The target is the toxin YoeB from Clostridia.

Target sequence: MKLEYENPSVEKHFNDFNLMNRKIGKDLTRTTKKRHDQLKAAVNFSIYLSTGLGKPHPLYGNLKGCYWISITGNVRLVVEPDAENLDPASLKKCDSVIIKGVMDYHGQKHEWLIP

Starting nanobody, numbered sequentially along the chain: QVQLVESGGGLVQAGGSLRLSCAASGNLSKYKVVGWYRQTPGSQRELVATILRKDGKFAGNTNYVDSVKGRFTISGDNAKNTVYLQMSSLKPEDTAVYYCNLESYEDDGFGFSDYWGQGTQVTVSS

Co-folded model of the target and the binder:
């Protein structure tokens, strides 16, 4: 899929994994890059979901329309499919996704590690 | 701990076939994704194919990168806890070290374990 980024800070880290290593460490970066490459390889978002990679889960509330994808432990890649809605038919047509960032979900607290 | 053992690599002529095997020991959860990746010197590992194992069995959810579609088939054997990559119509650009990767997800929805094999060399001569 075509990958877009929520803002320049997110784009900078996803275009320079050495910079990402310095910000979040080697282990998180390795899996984050793996998820990034998996999203890039999938022809549409419905196909990505069918892989089961990262155990994708839809989000609600202020992140409605987004999915989180497991990186490790409590760390998630947050993405928004560029689609009209989240219905199966729309996701089969969805060939673009927006990378929102990397989030640490610890208890009830959410913290953005990227941006 | 989960251990992954790849086998079936080797030297083959273009147009030939190989079958890679990834045998997993240990079964940490009922939700797993098994993938084949490949790497050439100086490049990063790239995804080749994935298969989903859910509720203790392979669910038939398979995915491929475009460059291998119609030539490679990923499958699983539940009894042997083994995943196969059947490679056909091999091309010189398929030459790489092939790695098996297993992502095993905990039932509580928190975290997962990421395991890699040591890799098996596939060389396709023209």
């Amino acid at each position: 899929m075509k990958l877009e980024y929520e803002n320049p800070s997110v784009e900078k880290h996803f275009n320079d994994f050495n910079l990402m290593n310095r910000k979040i460490g080697k282990d998180l970066t390795r899996t984050t890059k793996k998820r990034h490459d998996q999203l890039k390889a999938a022809v549409n978002f419905s196909i990505y979901l069918s892989t089961g990679l990262g155990k994708p889960h839809p989000l609600y509330g202020n992140l409605k329309g987004c999915y989180w994808i497991s990186i490790t432990g409590n760390v998630r890649l947050v993405v928004e499919p560029d689609a009209e809605n989240l219905d199966p038919a729309s996701l089969k047509k969805c060939d673009s996704v927006i990378i929102k960032g990397v989030m640490d979900y610890h208890g009830q607290k959410h913290e953005w590690l990227i941006p | 701990q989960v251990q992954l053992v790849e086998s079936g690599g080797g030297l083959v002529q273009a147009g030939g076939s190989l079958r890679l095997s990834c045998a997993a020991s240990g079964n940490l959860s009922k939700y797993k994704v098994v993938g084949w990746y490949r790497q050439t010197p100086g490049s990063q590992r790239e995804l080749v194919a994935t298969i989903l194992r859910k509720d203790g069995k392979f669910a038939g959810n398979t995915n491929y990168v475009d460059s291998v579609k119609g030539r490679f088939t990923i499958s699983g054997d539940n009894a042997k806890n083994t995943v196969y990559l059947q490679m056909s119509s091999l091309k010189p650009e398929d030459t790489a070290v092939y790695y098996c990767n297993l992502e095993s997800y905990e039932d509580d929805g928190f975290g997962f374990s990421d395991y890699w094999g040591q890799g098996t060399q596939v060389t396709v001569s023209s």

All structures and effects on binding here are a model's predictions, presumably sensible but not measured.

The first mutant, F110Y with F112L in CDR3, is predicted to be very harmful. Binder F110 only grazes the target, whereas F112 lies against target T31, I71 and T72. Leucine may cover that patch less well, but the model cannot place this mutant reliably, so its new contacts are unknown.

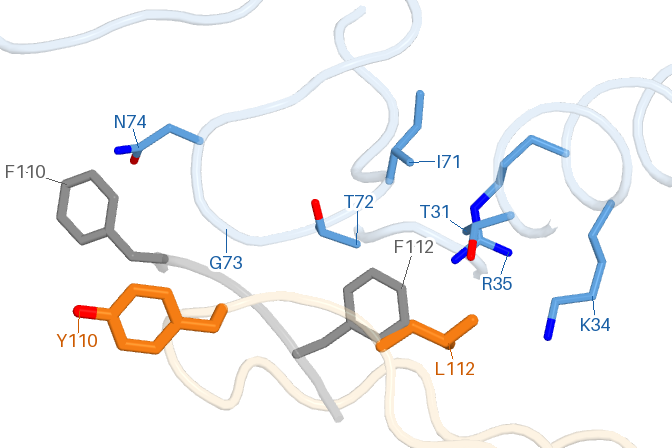
F112L and F110Y, with old side chains gray, new ones orange, and target residues including T31, I71 and T72 blue. The close-ups each come from a single predicted structure, whose polar contacts are dashed; a bond that most other predictions lack is treated as absent in the text.

With F112K and D114E, the nanobody is far less likely to bind, by the model. Lysine puts a charge where the ring sat, and glutamate lengthens the acid that paired with target K34. No convincing pose emerges; a lysine near target K34 and R35 is plausibly repelled.

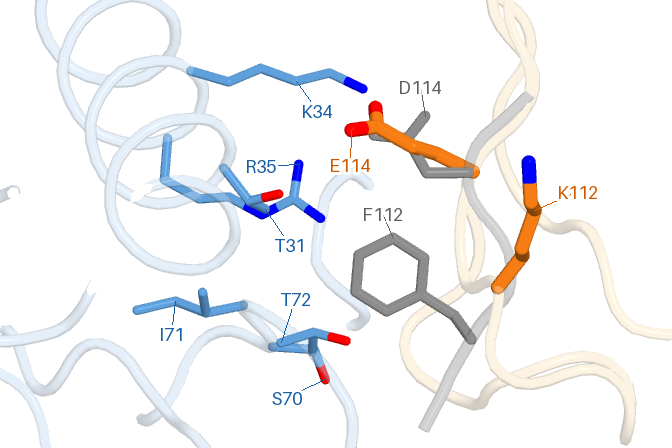
F112K and D114E, overlaid on the earlier pose, near target T31, K34 and I71.

Combining E103R with F112W makes the modelled interaction much weaker. Binder E103 forms salt bridges with both K34 and R35 on a target helix, so arginine would face two like charges. Tryptophan's bulk may add to the trouble, though the placement is too uncertain to tell.

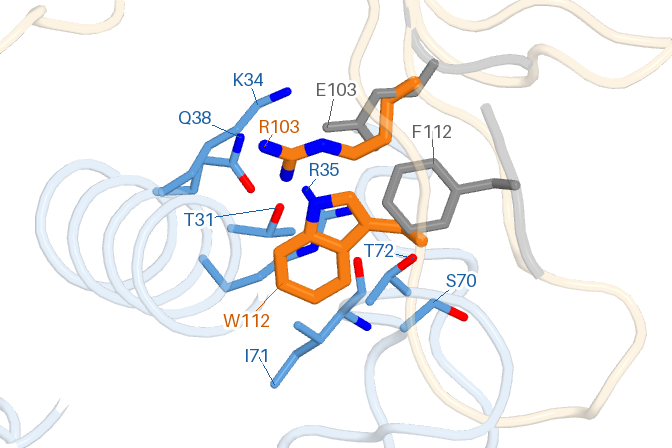
F112W and E103R, overlaid on the earlier pose, near target T31, K34 and R35.

Y105F with G111T is predicted to do great harm. Binder Y105 hydrogen-bonds to target R35 and the G54 backbone, and phenylalanine lacks its hydroxyl. Threonine probably restricts the loop at binder G111, which just brushes target R76. Without a dependable pose, either change could be responsible.

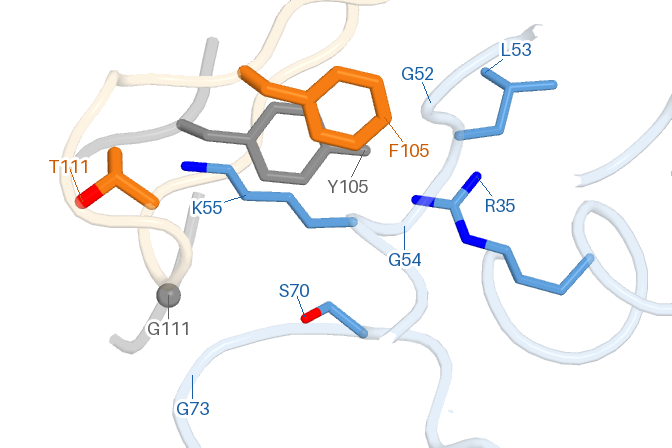
Y105F and G111T beside target R35, G54, K55 and G73.

T50D and E103R together leave the design much less likely to bind, by the model. Binder T50 in CDR2 rests on target L53, an unwelcoming neighbour for aspartate, and arginine again reverses the charge facing target K34 and R35. Both E103R mutants lack a settled pose, which suggests, without proving, that the reversal is costly.

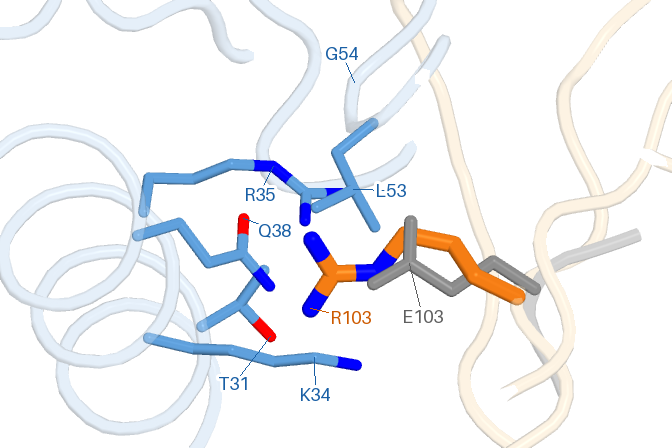
E103R, overlaid on the earlier pose, near target K34, R35 and Q38.

Under Y31F and E103D, the modelled interaction weakens sharply. Binder Y31 in CDR1 hydrogen-bonds to the target G52 backbone and leans on target K55. Phenylalanine removes its hydroxyl, while aspartate at 103 keeps the charge but may fall short of the target's basic pair. No trustworthy pose is available to check this, and the starting design remains the current lead.

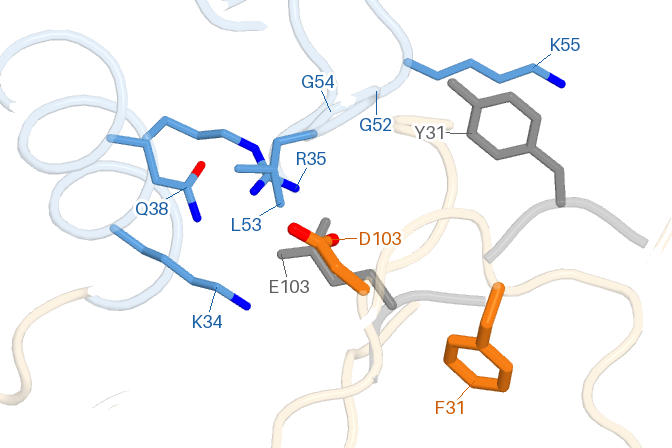
E103D and Y31F, overlaid on the earlier pose, near target K34, R35, G52 and K55.

F58Y with G111D is predicted to be helpful, and becomes the current lead. Binder position 58 has no consistent contact before or after, but D111 now sits against target G73 and hydrogen-bonds to its backbone. Target K55 gains hydrogen bonds from the backbones of binder E106 and G109, plus packing from F110, while binder F112 leaves target T72. The aspartate may be anchoring CDR3, although the two changes are not separated here.

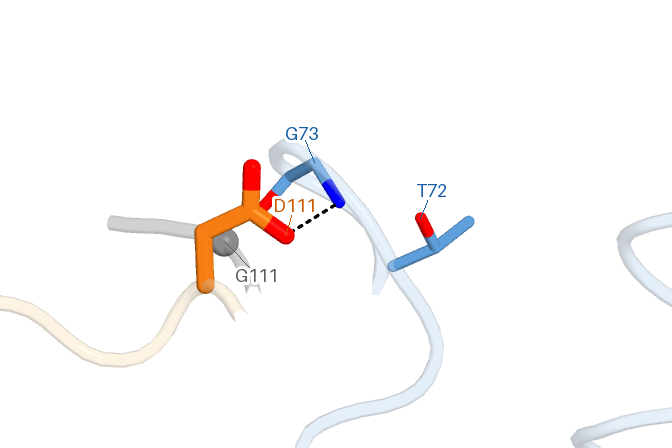
G111D beside target T72 and G73.

Adding K32Y and Y105F makes binding less likely, by the model. Neither residue at binder position 32 engages the target steadily. The new phenylalanine still lies on target G54 and K55 and reaches S70, but both of the tyrosine's hydrogen bonds disappear, as does the packing of binder D111 on target G73. Keeping a ring here without its polar tip may be a poor trade.

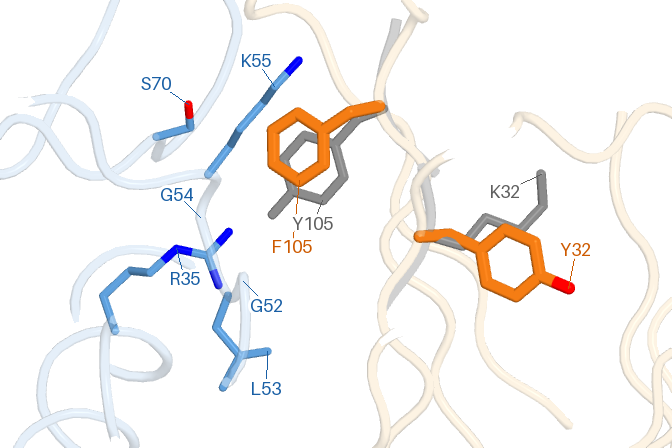
Y105F and K32Y, with target R35, G54, K55 and S70.

The modelled interaction gets weaker with L52I and Y105T. Binder residue 52 shifts from target G52 to T51, and threonine at 105 exchanges the tyrosine's contacts for a touch on target G52. Binder Y31 lets go and Q44 loses its hydrogen bond to target K33, while the backbones of binder R45 and L47 gain bonds to target K33 and D37. Such mixed gains and losses give no single explanation.

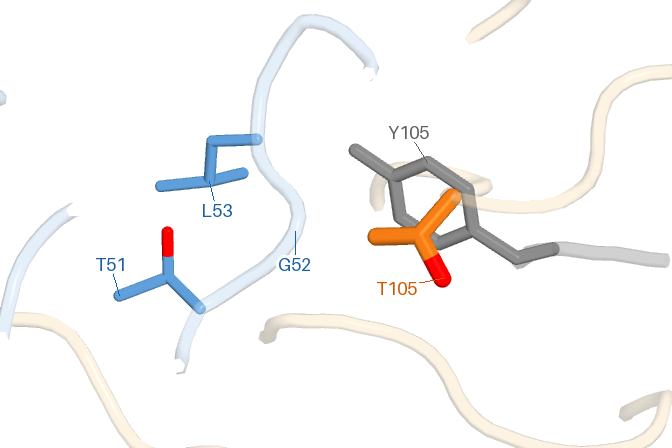
Y105T near target T51, G52 and L53, with the old binder overlaid on the new pose.

F110L with D111N is predicted to be harmful. In the current lead, F110 contacts target K55 and H57, and its backbone bonds to target S70; leucine merely skims target R76. Asparagine, similar to aspartate in shape but neutral, loses the hydrogen bond to target G73. Bonds to target K33, R35 and K55 also go, suggesting a wider loosening.

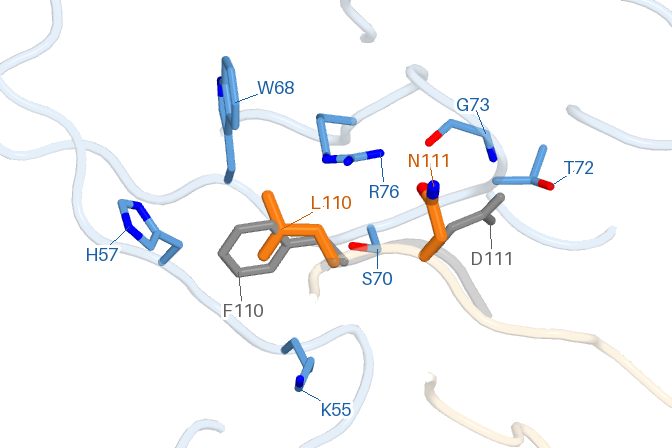
F110L and D111N beside target K55, H57, S70, G73 and R76.

With Y31P and Y105P, the modelled interaction gets stronger, and this mutant becomes the current lead. Both tyrosines' hydrogen bonds vanish: binder P31 makes no lasting contact, and P105 simply rests on target G52. In the framework, the R45 backbone replaces Q44 in bonding to target K33, L47 meets target D37, and N61 bonds to target S50, although N63 leaves target T51. The prolines may shape the loops to suit this seating, since their own contacts do not explain the gain.

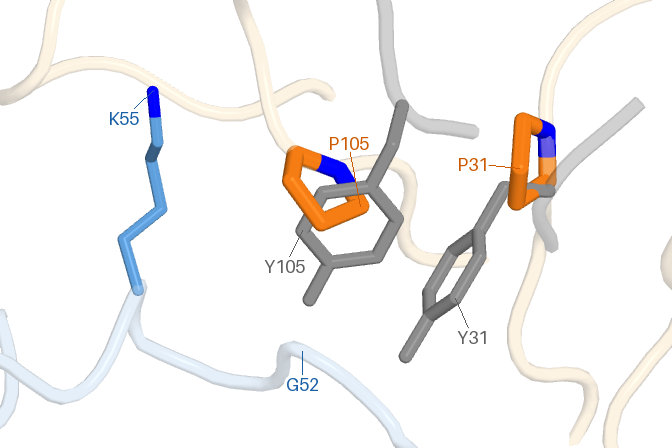
Y105P and Y31P near target G52 and K55, with the old binder overlaid on the new pose.

The mutant carrying D55G and P105Y is less likely to bind, by the model. Binder position 55 has no stable contact either way. The restored tyrosine regains target G54 and K55 but not R35, while binder N61 loses its bond to target S50 and E103 comes off target L53. Other contacts form too, so a busier interface need not be a better one.

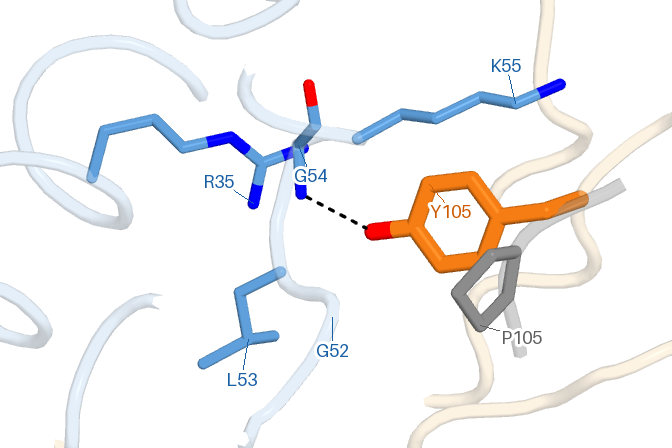
P105Y beside target R35, G52, G54 and K55.

K32Y with F110G is predicted to help, and both changes pass into the current lead. Binder position 32 still has no regular partner, and glycine gives up the contact that F110 was making with target G73. The gain lies elsewhere, in a hydrogen bond from binder N61 to the target I47 backbone. Removing the ring may let the framework settle, but a contribution from K32Y cannot be excluded.

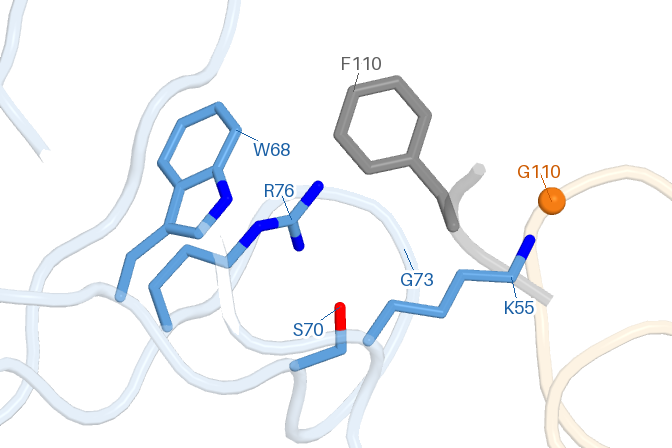
F110G near target K55, W68, S70, G73 and R76.

P105Y and F112W make the modelled interaction far weaker. Tyrosine only touches target G52, as proline did. Tryptophan abandons the phenylalanine's place on target T31 for the target loop from G52 to K55, and binder N61 loses its bond to target I47. Two enlarged side chains may be competing for the same surface.

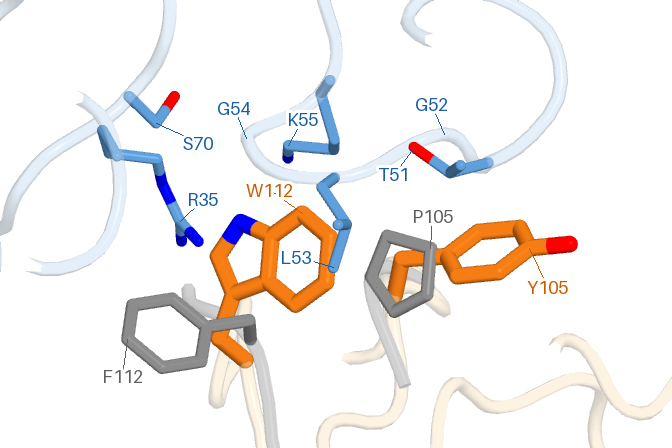
F112W and P105Y beside target R35 and the loop from G52 to K55.

L52I with G111 restored, that is D111G, is predicted to be harmful. Isoleucine firms up a glancing contact with target T51, but glycine loses the aspartate's hydrogen bond to target G73, and the bond from binder N61 to target I47 goes again. This fits an anchoring role for D111, though L52I has also appeared only in mutants that fared worse.

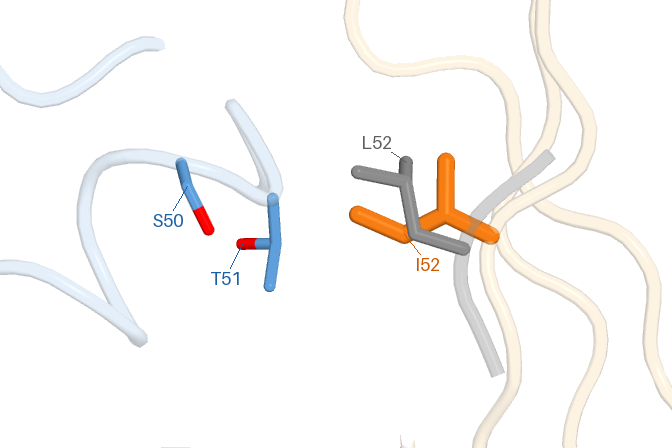
L52I beside target S50 and T51.

The best design overall carries Y31P, K32Y, F58Y, Y105P, F110G and G111D, and is far more likely to bind than the start, by the model.

Its sequence: QVQLVESGGGLVQAGGSLRLSCAASGNLSKPYVVGWYRQTPGSQRELVATILRKDGKYAGNTNYVDSVKGRFTISGDNAKNTVYLQMSSLKPEDTAVYYCNLESPEDDGGDFSDYWGQGTQVTVSS

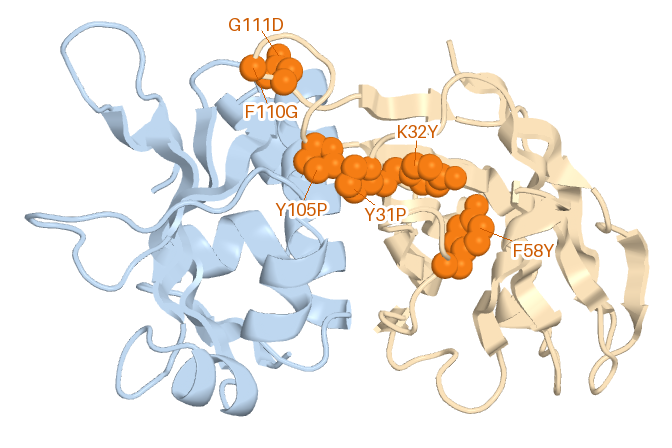
The whole final complex, with the target pale blue, the binder pale orange and side chains that differ from the start as orange spheres.

Against this target, the predictions favor acids facing target K34 and R35. Binder E103 bridges both, while D114 and N101 also hold K34. They favor phenylalanine at binder 112, on target T31, and aspartate at 111, bonded to the target G73 backbone. The framework carries much of the rest: binder Y37, Q44, R45 and L47 offer packing and hydrogen bonds along target K33 to Q38, and the polar N61 bonds to target I47 and S50. Compact nonpolar residues, binder V33 and P105, suit target L53 and G52.

The predictions also favor proline at binder 31 and glycine at 110 over the original rings, though every change was judged alongside another. They argue against a positive charge at 103 or 112, a shorter acid at 103, a smaller or larger hydrophobe at 112, a neutral residue at 111, and returning tyrosine to 105 once the prolines are in place.